Biochemist: The target is a DUF4417 domain-containing protein from Methylomonas.

Target sequence: MSRHELTFPRVPYSGNLPILQNSIDQYQPTVFSRFASFPHGPFHCFVDDWRLEAIWRNPIKHVHRAALAGVCTAPDYSVFADYPYHLAMYQIWRSRLVAAFWAAHGVYVVPVLQWTHAEDEHLQDYFQGLQWCDVVAVRCPTKGPEIEEDWKRCAEAFLAVHRPELVLHFGCARGSEVWPNCEVVALNPSSARSKNGVAGLSDVPVAHLNKTLK

Starting minibinder sequence: MNKNEIVYIFKDYDRGVAYVVRKDRETAKPTGDVEIMSLEEADKLIEELEKNGIEVWIFSFEPN

Predicted structure:
Amino acid sequence: MSRHELTFPRVPYSGNLPILQNSIDQYQPTVFSRFASFPHGPFHCFVDDWRLEAIWRNPIKHVHRAALAGVCTAPDYSVFADYPYHLAMYQIWRSRLVAAFWAAHGVYVVPVLQWTHAEDEHLQDYFQGLQWCDVVAVRCPTKGPEIEEDWKRCAEAFLAVHRPELVLHFGCARGSEVWPNCEVVALNPSSARSKNGVAGLSDVPVAHLNKTLK
Amino acid sequence: MNKNEIVYIFKDYDRGVAYVVRKDRETAKPTGDVEIMSLEEADKLIEELEKNGIEVWIFSFEPN
């Protein structure tokens, strides 16, 4: 039987979500490994929720690990299309709080964009706190014309207020056409069993290098 | 009480409320919506959960 108590530091907010800043000028092209017990440098957090729960339950341990890594994505706490508003905001809030805490310790953190669905009347609330991020990450959408239309509408809602320079697409570059004025880099997942038993990213294709500044 | 659940309780002393999220032990995913209650109600819930052997996590934030 255990009772656990933790106190988190306060961070600045925009609306109901912590503020995260990052600059393209400080971003170095990065090969990301999958978050694991023994990260080997820059890592991404597109992993199962129970692994991400360790970050929430052990924030001091994980801020030190993130600082050693130098560059990482925010935790990707699951948000499903059918989540009610407060539950979606809770998961997004946890991601942003961890990201802001890591950034306060000198970590370069790339936030993960999360939402429920395009017709959510609160869609803009999910993007609070990201106006000062040049680099953001997304999980690539699954295939399907209805899913792709929902994806486009959500991206348009984000772009109505935000102007990222770089979007990291986890899994593939599918859906990247919705980011016409920024660079897109695909982060391909590694299998749980790579050829040497070490999880890692495969080569990342450069999807949109030719945006012309005019 | 469901012993396969873990209960997170977030105390907001500035507003005098607590937010409660119940989650599945194995998957770490929420099992229901966020519940909102008074700090007094949350303290009673904590006592009940402990009496029934349910794992409880209590989170608070540094004062401004």

Structural biologist: All the structures and binding outcomes here are computed predictions, not measurements.

Biochemist: The first candidate is W57Y. The binder's Trp57, on strand 4, lies against target His4, Leu6 and Arg57. Does the mutation raise, lower or preserve binding?

Structural biologist: It raises predicted binding, so this becomes the reference, the design that later mutations build on. Tyr57 keeps target His4 and Arg57 but leaves Leu6, and binder Glu55 gains a hydrogen bond to His4. A less bulky side chain may fit better here, though contacts also shift elsewhere.

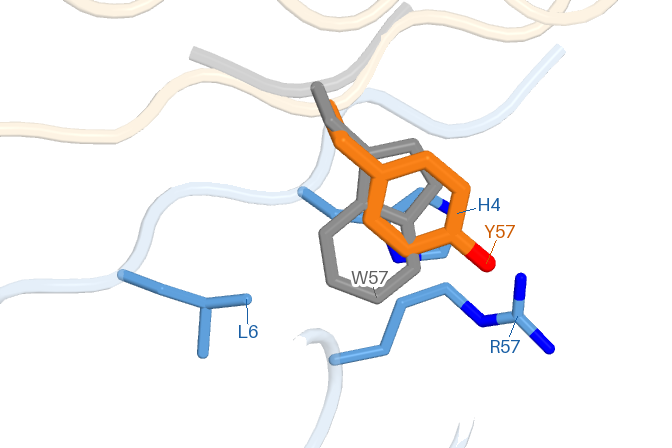
W57Y beside target His4, Leu6 and Arg57, with the old side chain gray, the new one orange and target residues blue. Dashes in these pictures mark polar contacts in a single prediction; the discussion ignores those that don't recur across predictions.

Biochemist: Next is E55D+Y57I+E62A. Binder Glu55 and Tyr57 make the contacts you just described, while loop residue Glu62 meets target Phe8, Pro9 and Arg10. How would binding shift?

Structural biologist: It is not expected to shift, and the reference stays. Asp55 has no steady contact, Ile57 touches only target Arg57, and Ala62 retains the backbone hydrogen bonds to target Phe8 and Arg10. The lost contacts may be dispensable, or offset by gains such as binder Tyr13 bonding to target Glu5.

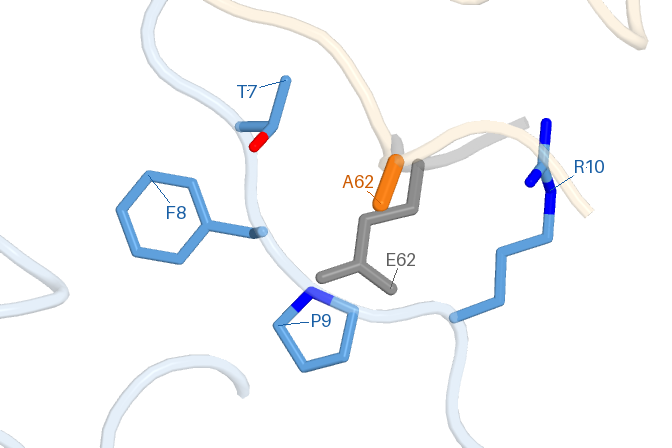
E62A with target Thr7, Phe8, Pro9 and Arg10.

Biochemist: In G53V+I58Q+F59Y, binder Gly53 is a loop residue grazing target Met1. On strand 4, Ile58 contacts target Arg3 and Glu5 and pairs its backbone with His4 and Leu6, while Phe59 rests on target Leu6, Phe8 and Trp56. Upgrade, downgrade or lateral move?

Structural biologist: A large predicted downgrade, with no reliable bound arrangement. The strand pairing may be disturbed, but I cannot single out a mutation.

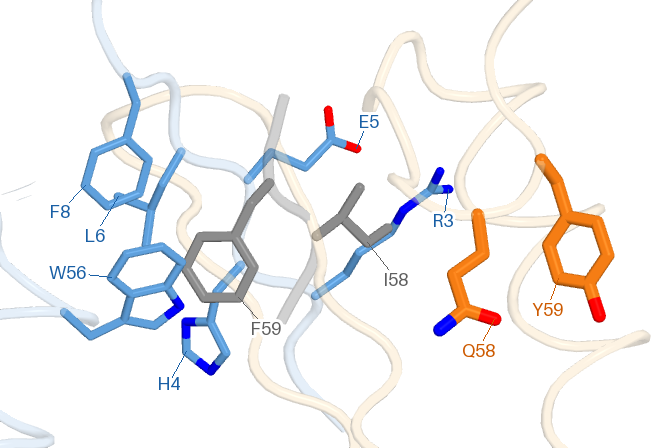
I58Q+F59Y laid onto the reference pose, with target Arg3, His4, Glu5, Leu6, Phe8 and Trp56.

Biochemist: R15L+K29M+P63E alters the binder's loops. Arg15 brushes target Asn16, Lys29 forms a salt bridge with target Asp49, and Pro63 just reaches target Arg10. Stronger binder, weaker binder or no change?

Structural biologist: Far weaker in the prediction, and it cannot be placed with confidence. Each mutation makes the binder more negative, and methionine cannot form that salt bridge, but the cause remains uncertain.

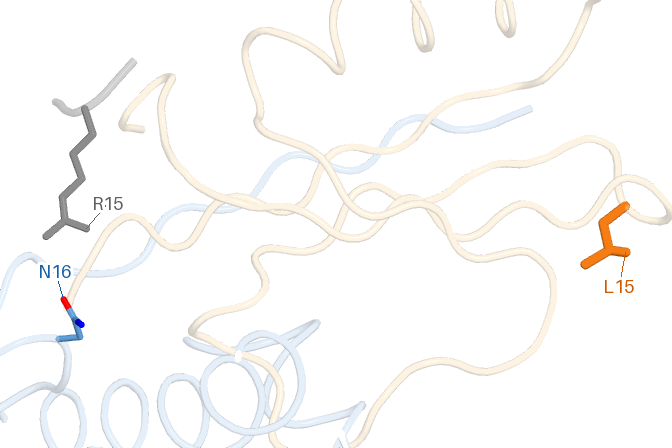
R15L laid onto the reference pose, near target Asn16.

Biochemist: Now A28L+F59Y+F61Y. The binder's loop residue Ala28 touches target Asp49, Trp50 and Glu53. On strand 4, Phe59 meets target Leu6, Phe8 and Trp56, and Phe61 meets target Arg10, Trp93 and Leu97. Is this affinity-enhancing, affinity-reducing or neutral?

Structural biologist: It is predicted to enhance affinity, and all three mutations enter the reference. Leu28 lies against target Trp50 and Glu53. Tyr59 keeps its packing and adds hydrogen bonding to target Trp56, including its backbone. Tyr61 leaves target Trp93 and Leu97, stays on Arg10 and hydrogen-bonds to target Tyr13.

The hydroxyls plausibly help by giving each ring a polar partner, though no mutation earns the credit alone. Since Tyr59 is accommodated here, G53V or I58Q looks more suspect in the earlier candidate.

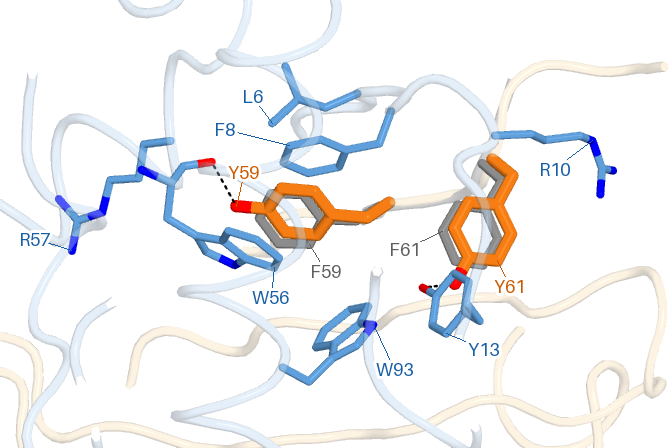
F59Y+F61Y among target Leu6, Phe8, Arg10, Tyr13, Trp56, Arg57 and Trp93.

Biochemist: L28F replaces that new binder leucine beside target Trp50 and Glu53. Does binding rise, fall or hold?

Structural biologist: Predicted binding holds, so leucine stays. Phe28 keeps those partners and also reaches target Arg57. There seems to be room for a ring, but the extra contact brings no evident benefit.

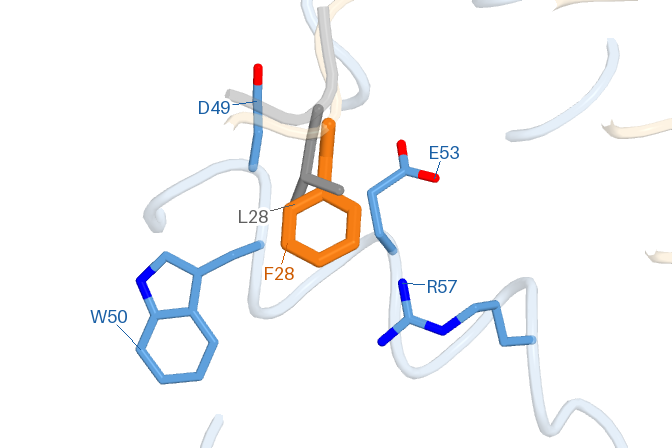
L28F with target Asp49, Trp50, Glu53 and Arg57.

Biochemist: The binder's terminal Asn64 touches and hydrogen-bonds to target Arg10. What would N64Q do to binding?

Structural biologist: Probably nothing, by the prediction, and it is not adopted. Gln64 still touches Arg10 without the hydrogen bond, suggesting that this bond at the chain's end contributes little.

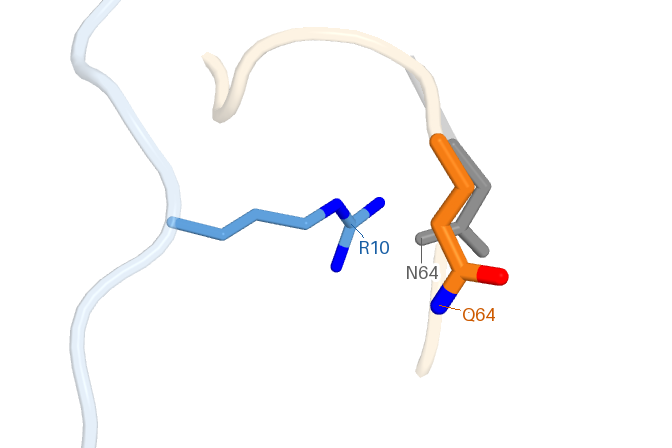
N64Q beside target Arg10.

Biochemist: Take G32P+V34Y+E50I. In a binder loop, Gly32 skims target Leu87, and Val34 sits against target His86, Leu87 and Tyr90. On the binder's helix, Glu50 forms a salt bridge with target Arg3. Is this a step up, down or sideways?

Structural biologist: A large step down in predicted binding. Pro32 only grazes target His86 and Leu87, Tyr34 retains just His86, and Ile50 touches target Arg3 without the charge pairing. Binder Asp33 also loses target Pro84 and its hydrogen bond to the Leu87 backbone. A displaced loop and the missing salt bridge could both contribute.

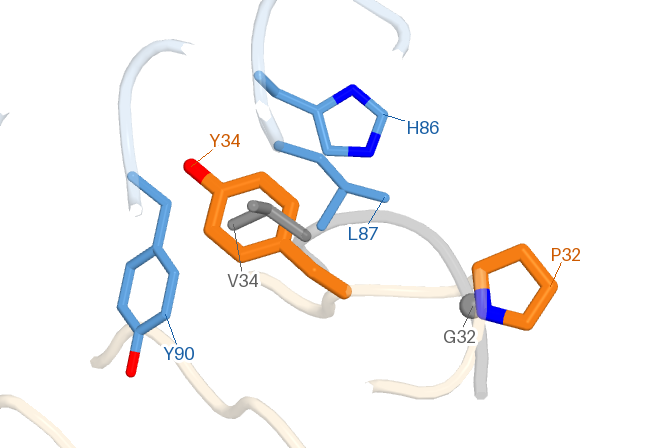
G32P+V34Y with target His86, Leu87 and Tyr90.

Biochemist: Binder Asp14, in a loop, forms a salt bridge with target Arg10. Where does D14E belong: stronger, weaker or unchanged?

Structural biologist: Unchanged, as modelled, so aspartate stays. Glu14 makes the same bridge, and the flexible arginine can presumably accommodate either length of acid.

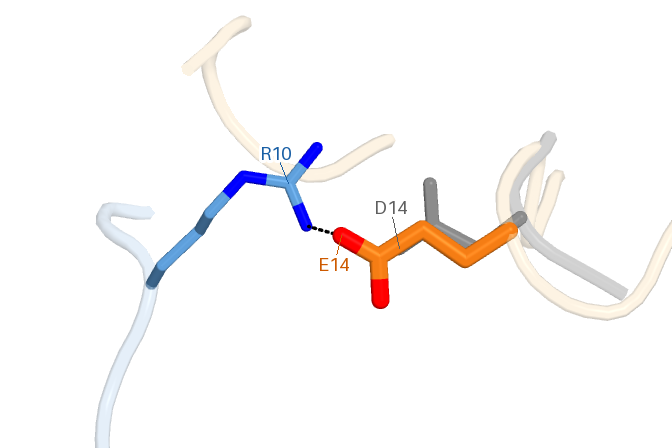
D14E beside target Arg10.

Biochemist: Y57F+Y59H+Y61E changes the binder's strand 4. Tyr57 contacts target His4 and Arg57; Tyr59, target Leu6, Phe8 and Trp56; and Tyr61, target Arg10 and Tyr13. How do you classify its effect on affinity?

Structural biologist: Affinity-reducing, in the prediction. Phe57 keeps its partners. His59 keeps its packing and the bond to the target's Trp56 backbone, but loses the other hydrogen bond to that residue. Glu61 forms a salt bridge with target Arg10, bonds to target Tyr13 and touches Leu97, while binder Glu62 loses its backbone bond to Arg10. Polar contacts may not make up for the larger aromatic surfaces at 59 and 61, though their effects are not separated.

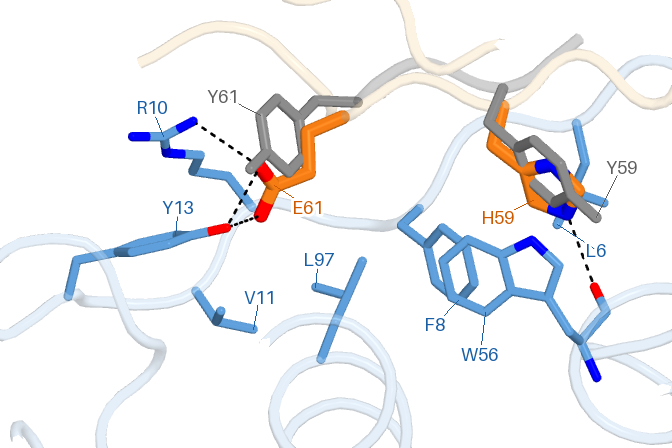
Y59H+Y61E among target Leu6, Phe8, Arg10, Val11, Tyr13, Trp56 and Leu97.

Biochemist: Binder Val56, on strand 4, pairs its backbone with target Ser2 and His4 and leans on Arg3. Does V56Q raise, lower or preserve binding?

Structural biologist: It preserves computed binding and is not carried forward. Gln56 keeps those contacts, probably because the pairing depends on the main chain. Binder Tyr8 loses its hydrogen bond to target Glu53 at no apparent cost.

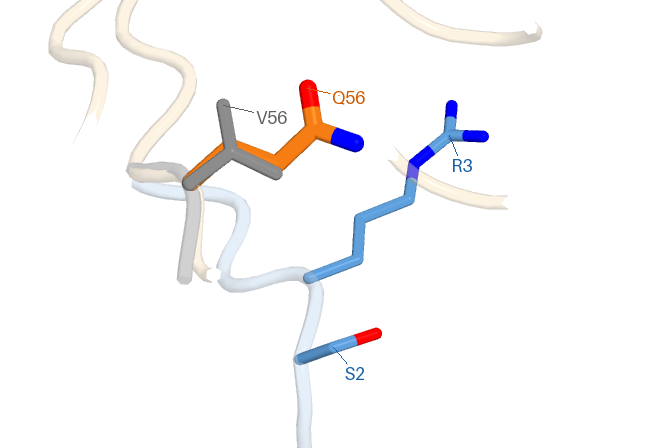
V56Q with target Ser2 and Arg3.

Biochemist: Consider V34S+I58Q+Y61L. Binder Val34 rests on target His86, Leu87 and Tyr90, Ile58 on target Arg3 and Glu5, and Tyr61 on target Arg10 and Tyr13. How would binding respond?

Structural biologist: It is expected to weaken greatly, and no dependable pose emerges. Serine and glutamine both offer less nonpolar surface, which may matter. I58Q has appeared in two such candidates, but always with other mutations.

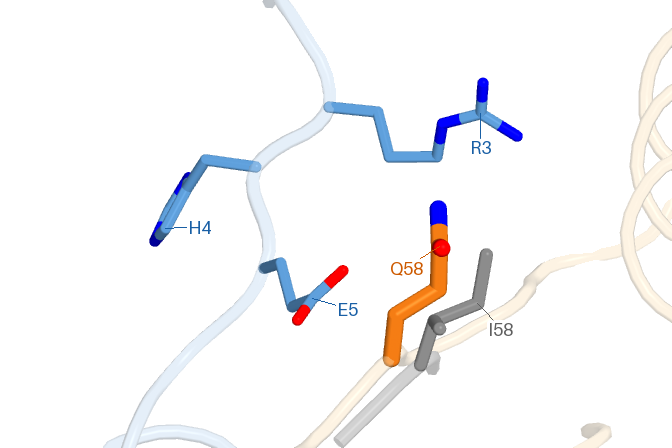
I58Q with target Arg3, His4 and Glu5.

Biochemist: Then Y8W+V21F+D33V. Binder Tyr8, on strand 1, hydrogen-bonds to target Glu53 and Arg57 and touches Trp56. Val21, on strand 2, meets target Tyr90, and loop residue Asp33 contacts target Pro84 and the Leu87 backbone. Upgrade, downgrade or lateral move?

Structural biologist: A severe predicted downgrade, with the complex too uncertain to read contacts from. The larger rings might crowd the interface, and valine has no side-chain hydrogen bond to offer, but neither explanation is isolated.

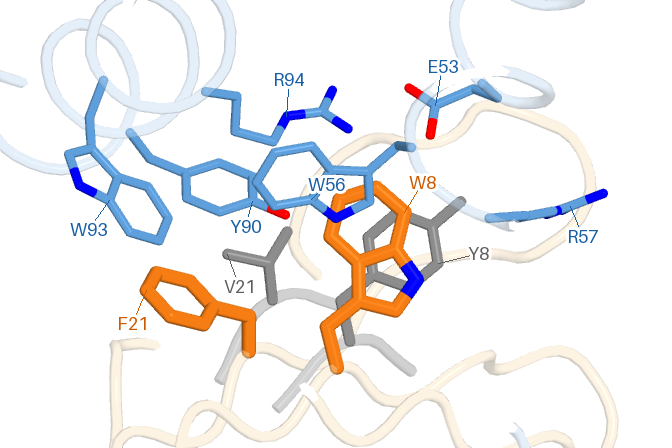
Y8W+V21F with target Glu53, Trp56, Arg57, Tyr90, Trp93 and Arg94.

Biochemist: Y57F alone removes the hydroxyl from the binder ring lying against target His4 and Arg57. Stronger, weaker or no change?

Structural biologist: No predicted change, so tyrosine stays. Phe57 keeps the same partners, suggesting the hydroxyl is unnecessary. That also points to positions 59 and 61 for the loss with Y57F+Y59H+Y61E.

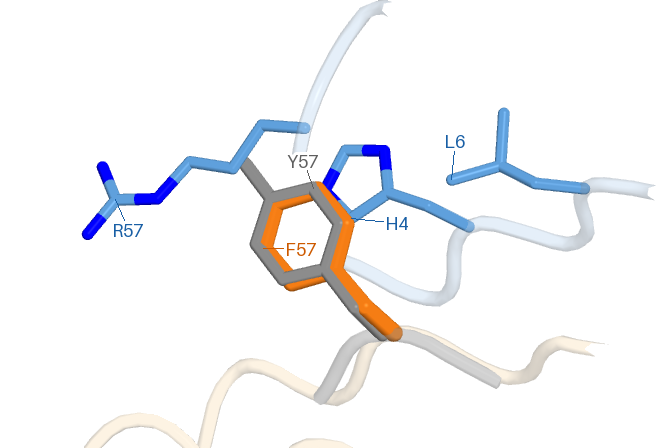
Y57F with target His4, Leu6 and Arg57.

Biochemist: I58V shortens the binder side chain touching target Arg3 and Glu5. Is that enhancing, reducing or neutral for affinity?

Structural biologist: Neutral, as computed, and the reference keeps isoleucine. Val58 retains target Glu5 and the backbone pairing with His4 and Leu6. It lets go of target Arg3, which binder Ile46 now touches. Valine and isoleucine are both beta-branched and suit strands, which may explain the tolerance.

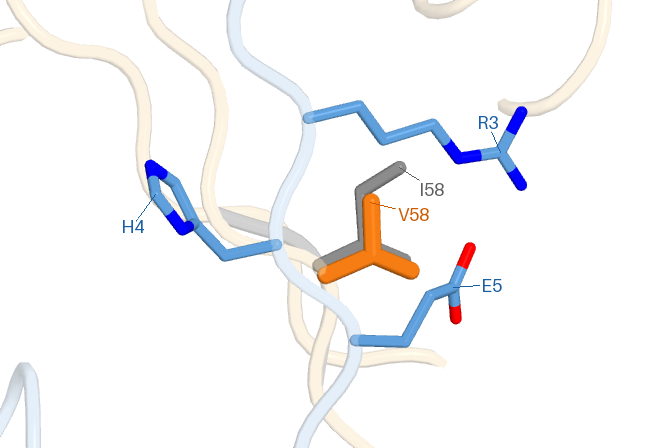
I58V with target Arg3, His4 and Glu5.

Biochemist: V34Y by itself replaces the binder's loop valine against target His86, Leu87 and Tyr90. Does binding rise, fall or hold?

Structural biologist: Predicted binding falls. Tyr34 keeps His86 and Tyr90 but loses Leu87, and binder Asp33 again loses target Pro84 and the Leu87 backbone. The ring seems too bulky for the loop to sit closely. The drop is smaller than with G32P+V34Y+E50I, so one or both of the other mutations probably add harm there.

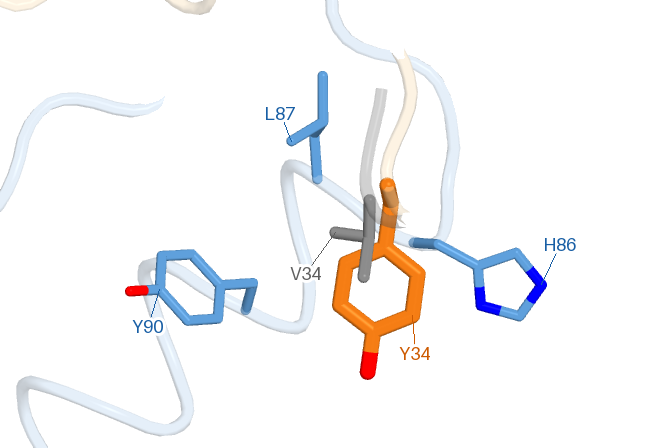
V34Y with target His86, Leu87 and Tyr90.

Biochemist: Binder Phe10, on strand 1, lies against target Trp93. How would binding shift with F10S?

Structural biologist: It is predicted to weaken sharply. Ser10 still touches Trp93, and binder Asp33 loses its bond to the target's Leu87 backbone. Those contacts hardly explain so large a drop; my inference is that a small polar side chain cannot replace the ring's hydrophobic surface.

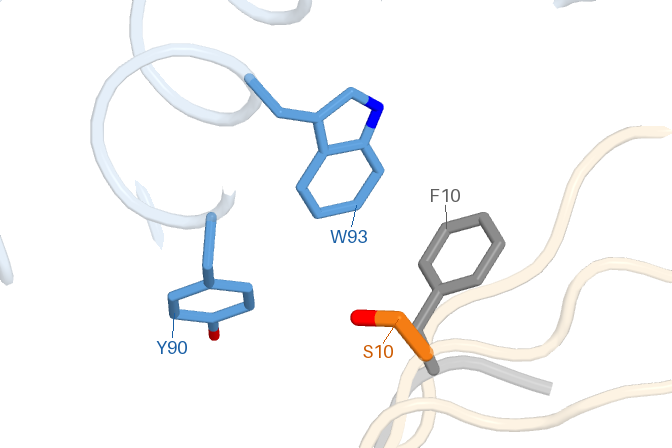
F10S with target Tyr90 and Trp93.

Biochemist: Which design comes out best overall?

Structural biologist: The reference carrying A28L+W57Y+F59Y+F61Y, which has a confidently modelled interface and is predicted to bind better than the start.

Final sequence: MNKNEIVYIFKDYDRGVAYVVRKDRETLKPTGDVEIMSLEEADKLIEELEKNGIEVYIYSYEPN

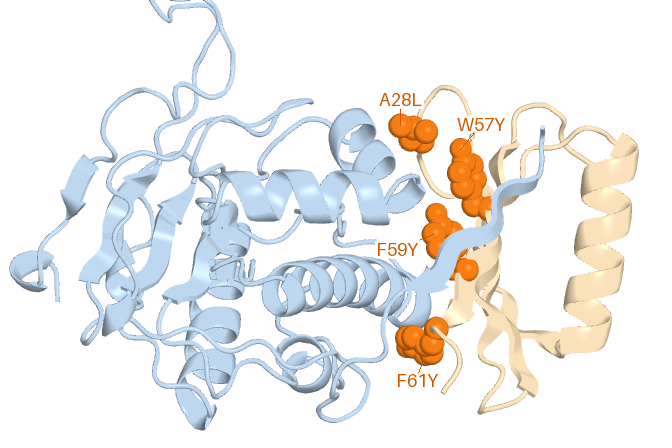
The whole final complex, with the target pale blue, the binder pale orange and side chains that differ from the start as orange spheres.

Biochemist: So what does this target want from a binder?

Structural biologist: The predictions favor a strand, around binder positions 56 to 62, that pairs its backbone with target Ser2 through Phe8. At 57, tyrosine or phenylalanine suits target His4 and Arg57 better than tryptophan, and 58 accepts isoleucine or valine. Tyrosines at 59 and 61, bonding to target Trp56 and Tyr13, are favored as a set with Leu28 against target Trp50, where phenylalanine also serves.

Beside that strand, they favor a large hydrophobic ring at binder position 10 against target Trp93, and a compact valine at 34 against target His86, Leu87 and Tyr90. The best design also keeps acids at 14 and 50 opposite target Arg10 and Arg3, while positions 56 and 64 tolerate glutamine.

The predictions argue most directly against serine at 10 and tyrosine at 34. Glutamine at 58, histidine at 59 with glutamate at 61, bulkier residues at 8 and 21, and the R15L+K29M+P63E loop changes also look risky, but that evidence comes only from combined mutations.